Engineer: The target is a thioredoxin-related protein from Flavobacteriaceae: MRSALLFIGFLFLWSSSLSAQVLFETSLKEAFKKAKEQNKIVFVEYYNSDCPVCKRLGDLLRNDSLVAAYYNKNFINYAMNTNGSLADEDNTFISESNLHFESVPVLLFFDKNKEFLHHSGVNVDAEHLINEGKKAKHPDFRTSGLKAKYDKGDRSVKTLYAYCDLLLVNKNEAMLKKVSQELFESFKKEELPTKKSYIVLKQVVISPENGFFQYWMAHLDDLKGFETGYKAGTEKSYLEKIVLNELRDPNIKNWSTTKKEQFKSYILKLNITDQPEVYFE

The starting design is a 66-residue minibinder: KYSFGPGVTPQDMLDFYLKILRRFLKRRRPGLSPEDVQAIMNEFRDAFNAAESADEAIDVFFDFFK

Predicted starting complex, target first:
Amino acid sequence: MRSALLFIGFLFLWSSSLSAQVLFETSLKEAFKKAKEQNKIVFVEYYNSDCPVCKRLGDLLRNDSLVAAYYNKNFINYAMNTNGSLADEDNTFISESNLHFESVPVLLFFDKNKEFLHHSGVNVDAEHLINEGKKAKHPDFRTSGLKAKYDKGDRSVKTLYAYCDLLLVNKNEAMLKKVSQELFESFKKEELPTKKSYIVLKQVVISPENGFFQYWMAHLDDLKGFETGYKAGTEKSYLEKIVLNELRDPNIKNWSTTKKEQFKSYILKLNITDQPEVYFE
Amino acid sequence: KYSFGPGVTPQDMLDFYLKILRRFLKRRRPGLSPEDVQAIMNEFRDAFNAAESADEAIDVFFDFFK
């Protein structure tokens, strides 16, 4: 009994040195200073305090002991709140890293020398957070390695899609258009009418010349039922976004007659307006 | 926040489509006074800025251009 009490006391003291929540640094400068001192990767939570998904992620980071144990052991952790605006240091760092996000939250990982290692969107569960942290530590699985895989000739759907997502984050539109078309060419024809194809359209297609755009424009009646909890017709918004964005071209007056007529057809098919001529004046 | 594509903010879309709305109103409703045109444009801006997603913003856009 006395020996068991000593072991229980020792285990309690050992356990009590571990935080029940992810510990965040007070500044990005201090985060990288500690990362160099401790030879650790810097994790950055990129979020908005008003975002419902971000609030659930914050609750997970504060309350899940497995996530806290993994992240406090393996990373120096920092959080960037985009509500209003970022601090000047944080905004400069993200811009200089060539990272541009269309939605939050995002998980970000940098080495101790401030080099980008990995990024991920968020499923708010402990397994996802731990798995993304493991990927950030592994040279073969982190998103900073996707260009090298592509350059070595990897044309698998998984690699092409992941590389499209990185190219989107980097605002590399020229390569994104190229690689997303290669992704289309890698799809089996029977996969085109599926949710997988819709997800690609939704996430990484930015051009009306892309095969996924052309496929779904030709199959509008089938572009439904892929979103739950949203109103009917939500899926078509990803085609509408592409068309509406292209119509902002400052050189639209110099478009060929063929291109103008094609876009008038898109405008009418998508019910954008019954007066497509307003775009070509 | 949401976006309409790489490097395309909701504000970028709003600024452009305010110009297109003015052309649309001139064609569809040529009898509107300048004050009435501006009031409709302010209504559009307010509705567009209230949207919480690109899909909601696109719905606002379509409501004003019909």

What does the site look like?

Analyst: Every structure and binding change here is a computational prediction, not an observation. The target offers a largely hydrophobic patch, including L244, L247, V278 and Y279, bordered by charged residues such as E240, K241, R248, D274 and E281. The binder's helix 1 lies across this patch, its helix 3 sits against target E240 and the loop carrying I272 and T273, and its N-terminal loop reaches target L168 and I206.

Engineer: What happens with D55S and F65L together in helix 3?

Analyst: Binder D55 only grazes target T234 and S237, while F65 hydrogen-bonds through its backbone to target T273. The pair is predicted to improve binding greatly and becomes the running best. S55 remains peripheral, and L65 rests against T273. Elsewhere, binder F4 gains a backbone hydrogen bond to target N245, F62 reaches target L244, and F61 leaves target I272. Helix 3 may settle better, but neither mutation can be credited alone.

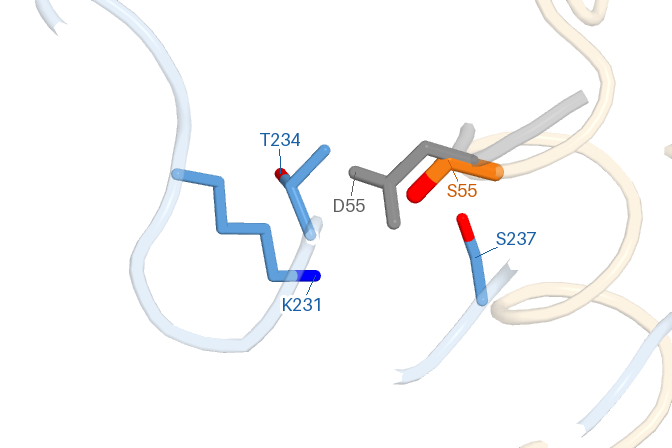
D55S near target K231, T234 and S237, with the old side chain gray, the new one orange and target residues blue. These views use one predicted model apiece and draw its polar contacts as dashes; some don't hold up in repeat predictions, and the text doesn't count them.

Engineer: How about F16D in helix 1?

Analyst: The phenylalanine lies against target L247, R248 and Y279. This variant ranks far lower than the running best, and no reliable bound arrangement emerges. Although R248 is positive, the position probably needs nonpolar bulk, which a short, charged aspartate cannot supply.

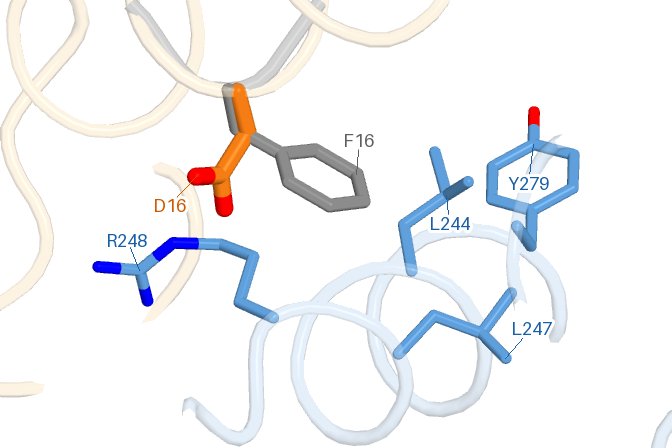
F16D overlaid on the earlier design's pose, with target L244, L247, R248 and Y279.

Engineer: And I20E, one turn along?

Analyst: Binder I20 nestles against target V278 and Y279. The modelled interaction gets much weaker. The binder's placement becomes uncertain, plausibly because burying a carboxylate against those side chains costs it water without offering a countercharge.

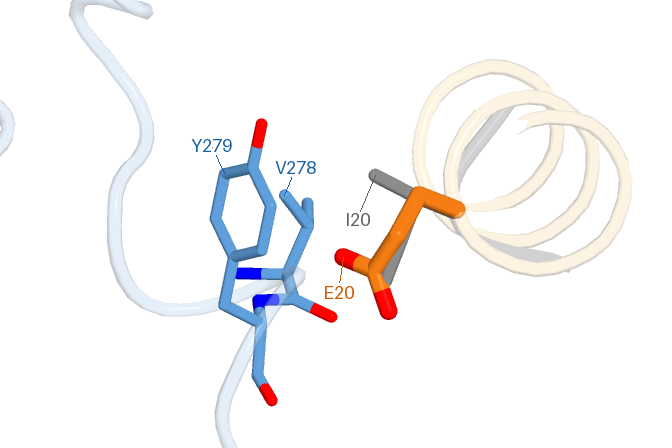
I20E superimposed on the earlier design's pose, beside target V278 and Y279.

Engineer: What does R27E do?

Analyst: R27, further along helix 1, forms a salt bridge with target E281. The reversal is expected to reduce affinity sharply. There is no trustworthy pose to inspect, but an attraction likely turns into repulsion at this acidic edge.

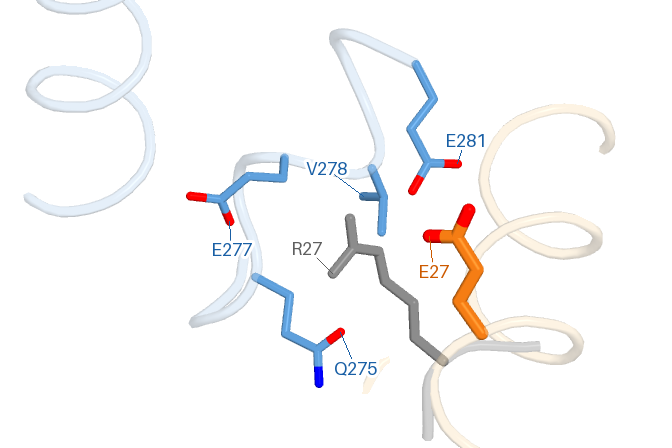
R27E placed on the earlier design's pose, with target Q275, E277, V278 and E281.

Engineer: What about I58V in helix 3?

Analyst: In the running best, I58 touches target E240 and L244. Valine underperforms in silico. It keeps L244 but loses E240, while binder Y17 also slips off L244 and binder V8 meets target R248. The shorter side chain seems to fill the space less well.

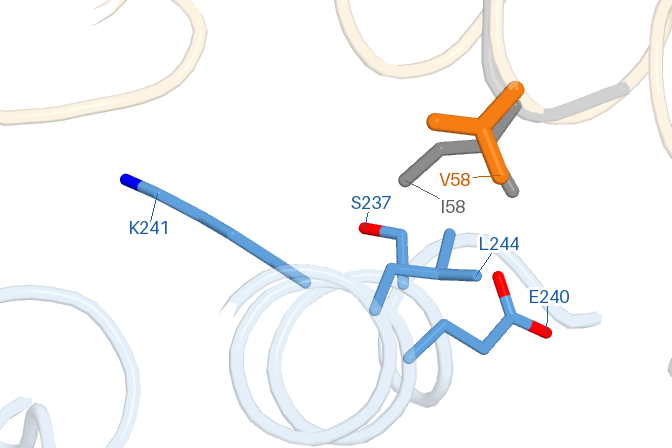
I58V among target S237, E240, K241 and L244.

Engineer: How do P10R and F24Y fare together?

Analyst: Both are in helix 1, where P10 has no lasting target contact and F24 leans on target Q275. The combination is predicted to impair binding. R10 finds no steady partner, Y24 keeps Q275, and binder R28 now touches it too. These contacts neither explain the decline nor show which mutation causes it.

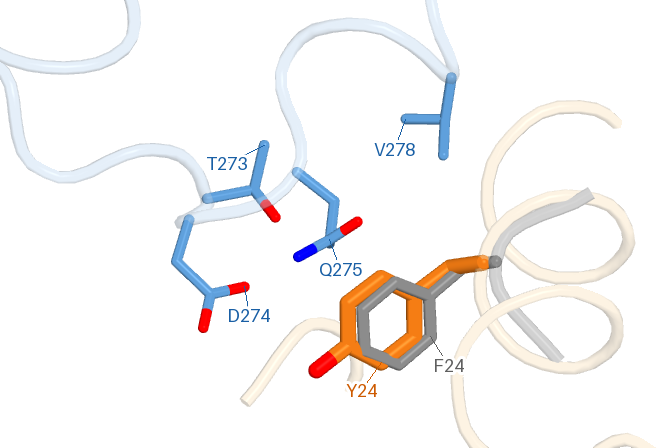
F24Y with target T273, D274, Q275 and V278.

Engineer: And M13S?

Analyst: M13, in helix 1, lies along target R248. With serine, the modelled interaction gets weaker. S13 hardly reaches R248, and binder D59 sits close to the like-charged target E240. Methionine's length probably helps cover the arginine's nonpolar stem.

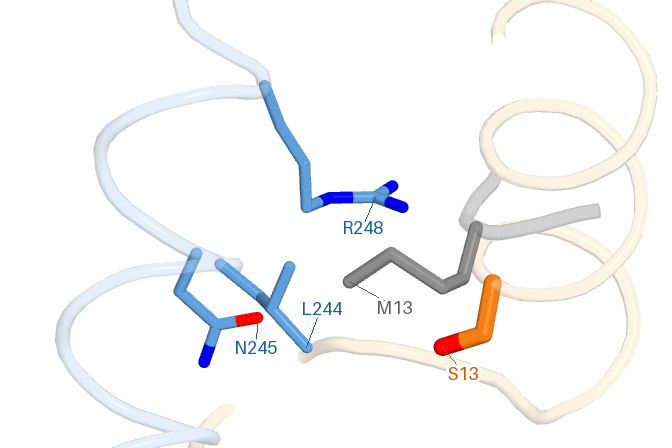
M13S near target L244, N245 and R248.

Engineer: What comes of F62K in helix 3?

Analyst: Binder F62 contacts target E240, L244 and I272. Lysine ranks higher and joins D55S and F65L in the running best. It retains I272, forms a salt bridge with E240 and hydrogen-bonds to the backbone of target L270, although binder D59 lies near E240's like charge. A long side chain with a positive tip appears to suit this partly greasy, partly acidic spot.

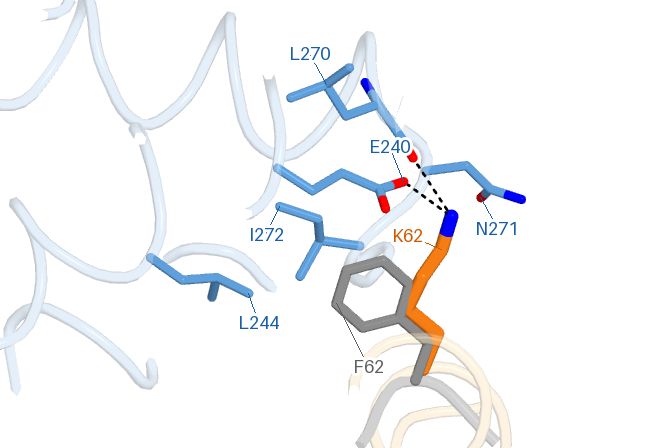
F62K with target E240, L244, L270, N271 and I272.

Engineer: What about Y17F?

Analyst: Y17, in helix 1, rests on target L244. Removing its hydroxyl is expected to enhance affinity, and the mutation is carried forward. F17 keeps that contact, while binder R27 loses a hydrogen bond to target Q275. The contacts give no clear reason, though a less polar ring may be easier to bury beside leucine.

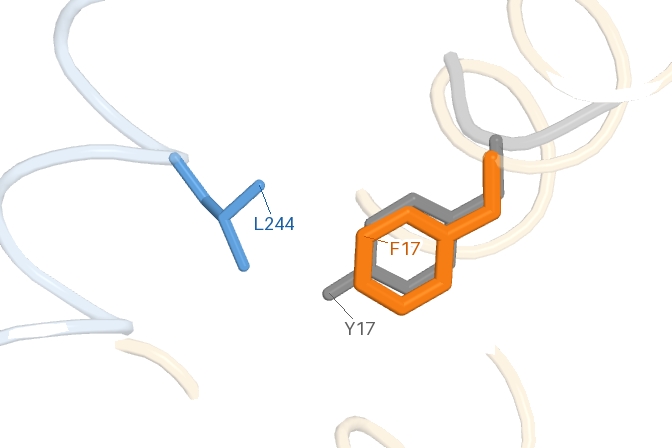
Y17F beside target L244.

Engineer: How does K62R compare?

Analyst: Binder K62 engages target E240, I272 and the backbone of L270. Arginine ranks about level, so lysine stays. R62 preserves the E240 salt bridge and hydrogen-bonds to the backbone of target N271 instead, but approaches the positive target K236. Binder F24 leaves target Q275, and D59 no longer crowds E240. The shared positive charge may matter more than the exact geometry.

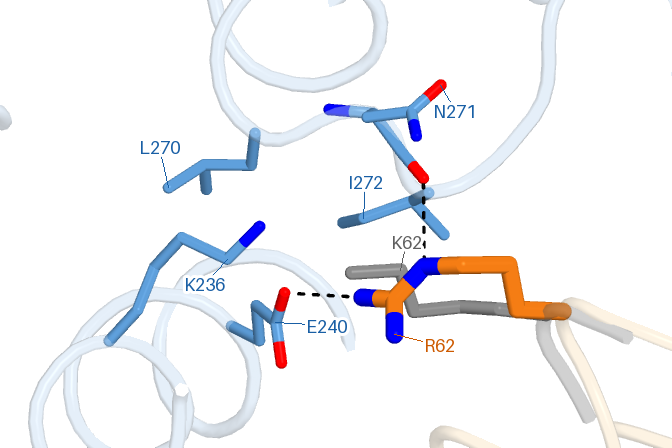
K62R with target K236, E240, L270, N271 and I272.

Engineer: And L65Q?

Analyst: L65, late in helix 3, sits against target T273. Predicted binding is essentially unchanged, and the running best keeps leucine. Glutamine hydrogen-bonds to target Y279 and the backbone of I272, while several contacts shift elsewhere. The new bonds may only repay the cost of taking polar groups out of water.

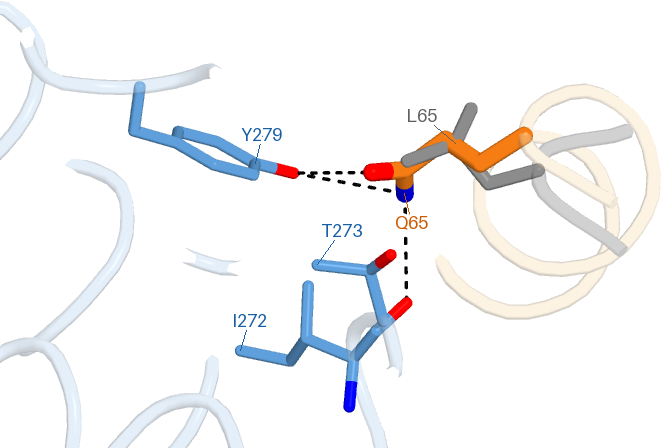
L65Q near target I272, T273 and Y279.

Engineer: What does F16L do?

Analyst: It replaces the ring that covers target L247, R248 and Y279. The variant performs about equally in silico, so F16 remains. Leucine holds L247 and R248 and trades Y279 for L244, while binder M13 gains target N245. Set beside F16D, this suggests that hydrophobic bulk matters here more than aromaticity.

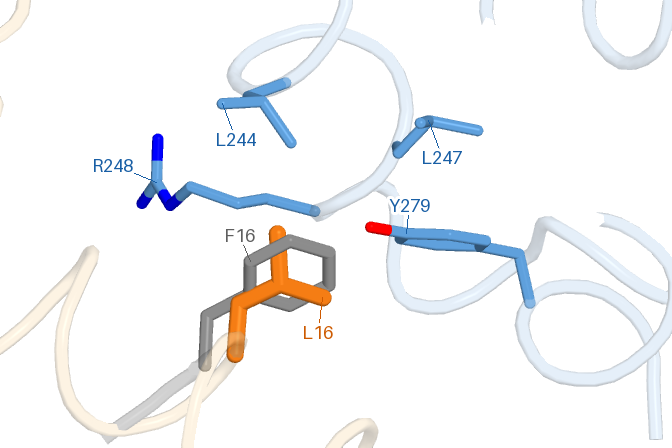
F16L among target L244, L247, R248 and Y279.

Engineer: How about G5F in the N-terminal loop?

Analyst: Binder G5 just brushes target E102 and N245. The modelled interaction is about as strong as before, and glycine is retained. The ring reaches target I206, K241, I242 and N245, and binder V8 meets target R248. However, binder F4 loses its backbone bond to N245 and P6 loses I206, so gains and losses may cancel.

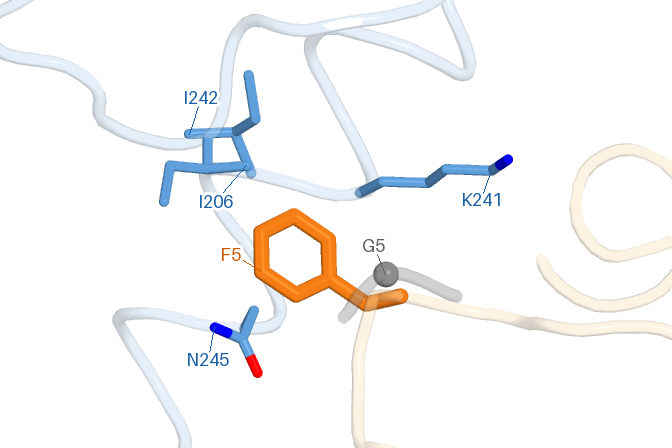
G5F with target I206, K241, I242 and N245.

Engineer: What happens when F17Y is combined with R27E?

Analyst: Binder F17 touches target L244, and R27 pairs with target E281. This variant ranks lower than the running best. Y17 keeps L244, but E27 scarcely contacts E281. Binder R28 switches its salt bridge from target D274 to E281 and engages target Q275, which F24 releases. That switch might cushion the charge reversal. Both substitutions are disfavored in earlier comparisons, though their shares here cannot be separated.

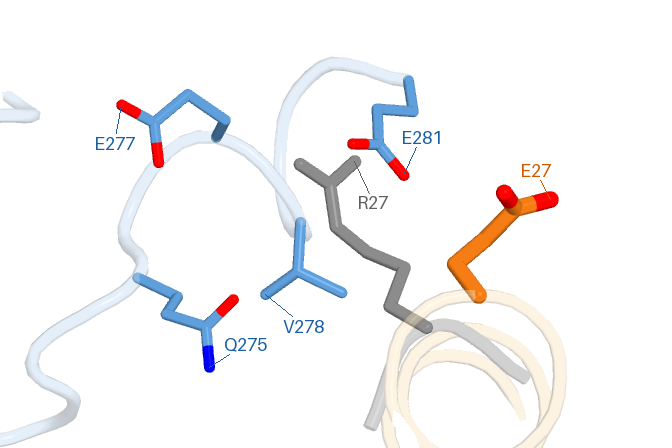
R27E beside target Q275, E277, V278 and E281.

Engineer: And I58R?

Analyst: Binder I58 now fits against target E240, K241 and L244. Arginine is predicted to impair binding severely. It keeps only L244, and binder F24, F61 and K62 lose their respective contacts with target Q275, Y279 and the L270 backbone. A long, charged side chain probably fits poorly here and unsettles the wider interface.

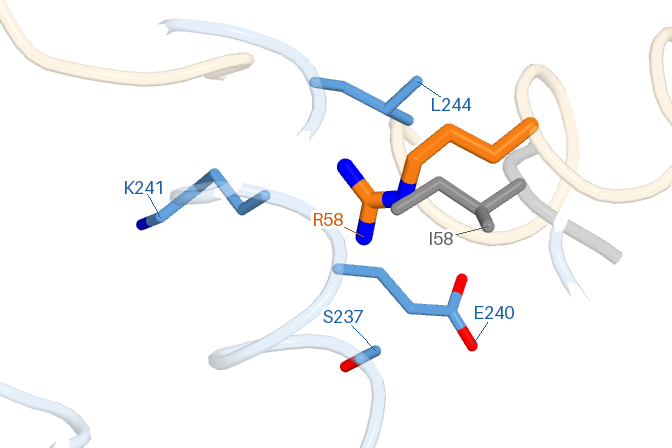
I58R among target S237, E240, K241 and L244.

Engineer: Which design ranks highest overall?

Analyst: The one carrying Y17F, D55S, F62K and F65L, which far outperforms the start in silico and has a confidently predicted interface: KYSFGPGVTPQDMLDFFLKILRRFLKRRRPGLSPEDVQAIMNEFRDAFNAAESASEAIDVFKDFLK

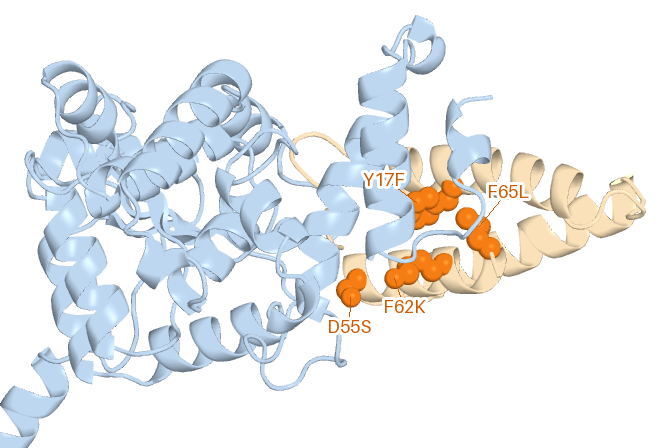
The whole final complex, with the target pale blue, the binder pale orange and the side chains that differ from the start as orange spheres.

Engineer: So what does this target want from a binder?

Analyst: The predictions favor a hydrophobic center. On helix 1, that means methionine at 13 along target R248, phenylalanine or leucine at 16 by target L247, phenylalanine at 17 on target L244, and isoleucine at 20 against target V278 and Y279. On helix 3, isoleucine at 58 is preferred to both valine and arginine.

Around that center, they favor positive charges facing acids: arginine at 27 for target E281, and lysine or arginine at 62 for target E240. Serine at 55 and leucine at 65 are favored as a pair, with glutamine doing about as well at 65.

They argue against acids at binder positions 16, 20 and 27, arginine at 58, and shorter side chains at 13 or 58. Extra contacts, as at position 5, need not raise predicted affinity when existing ones are lost along the way.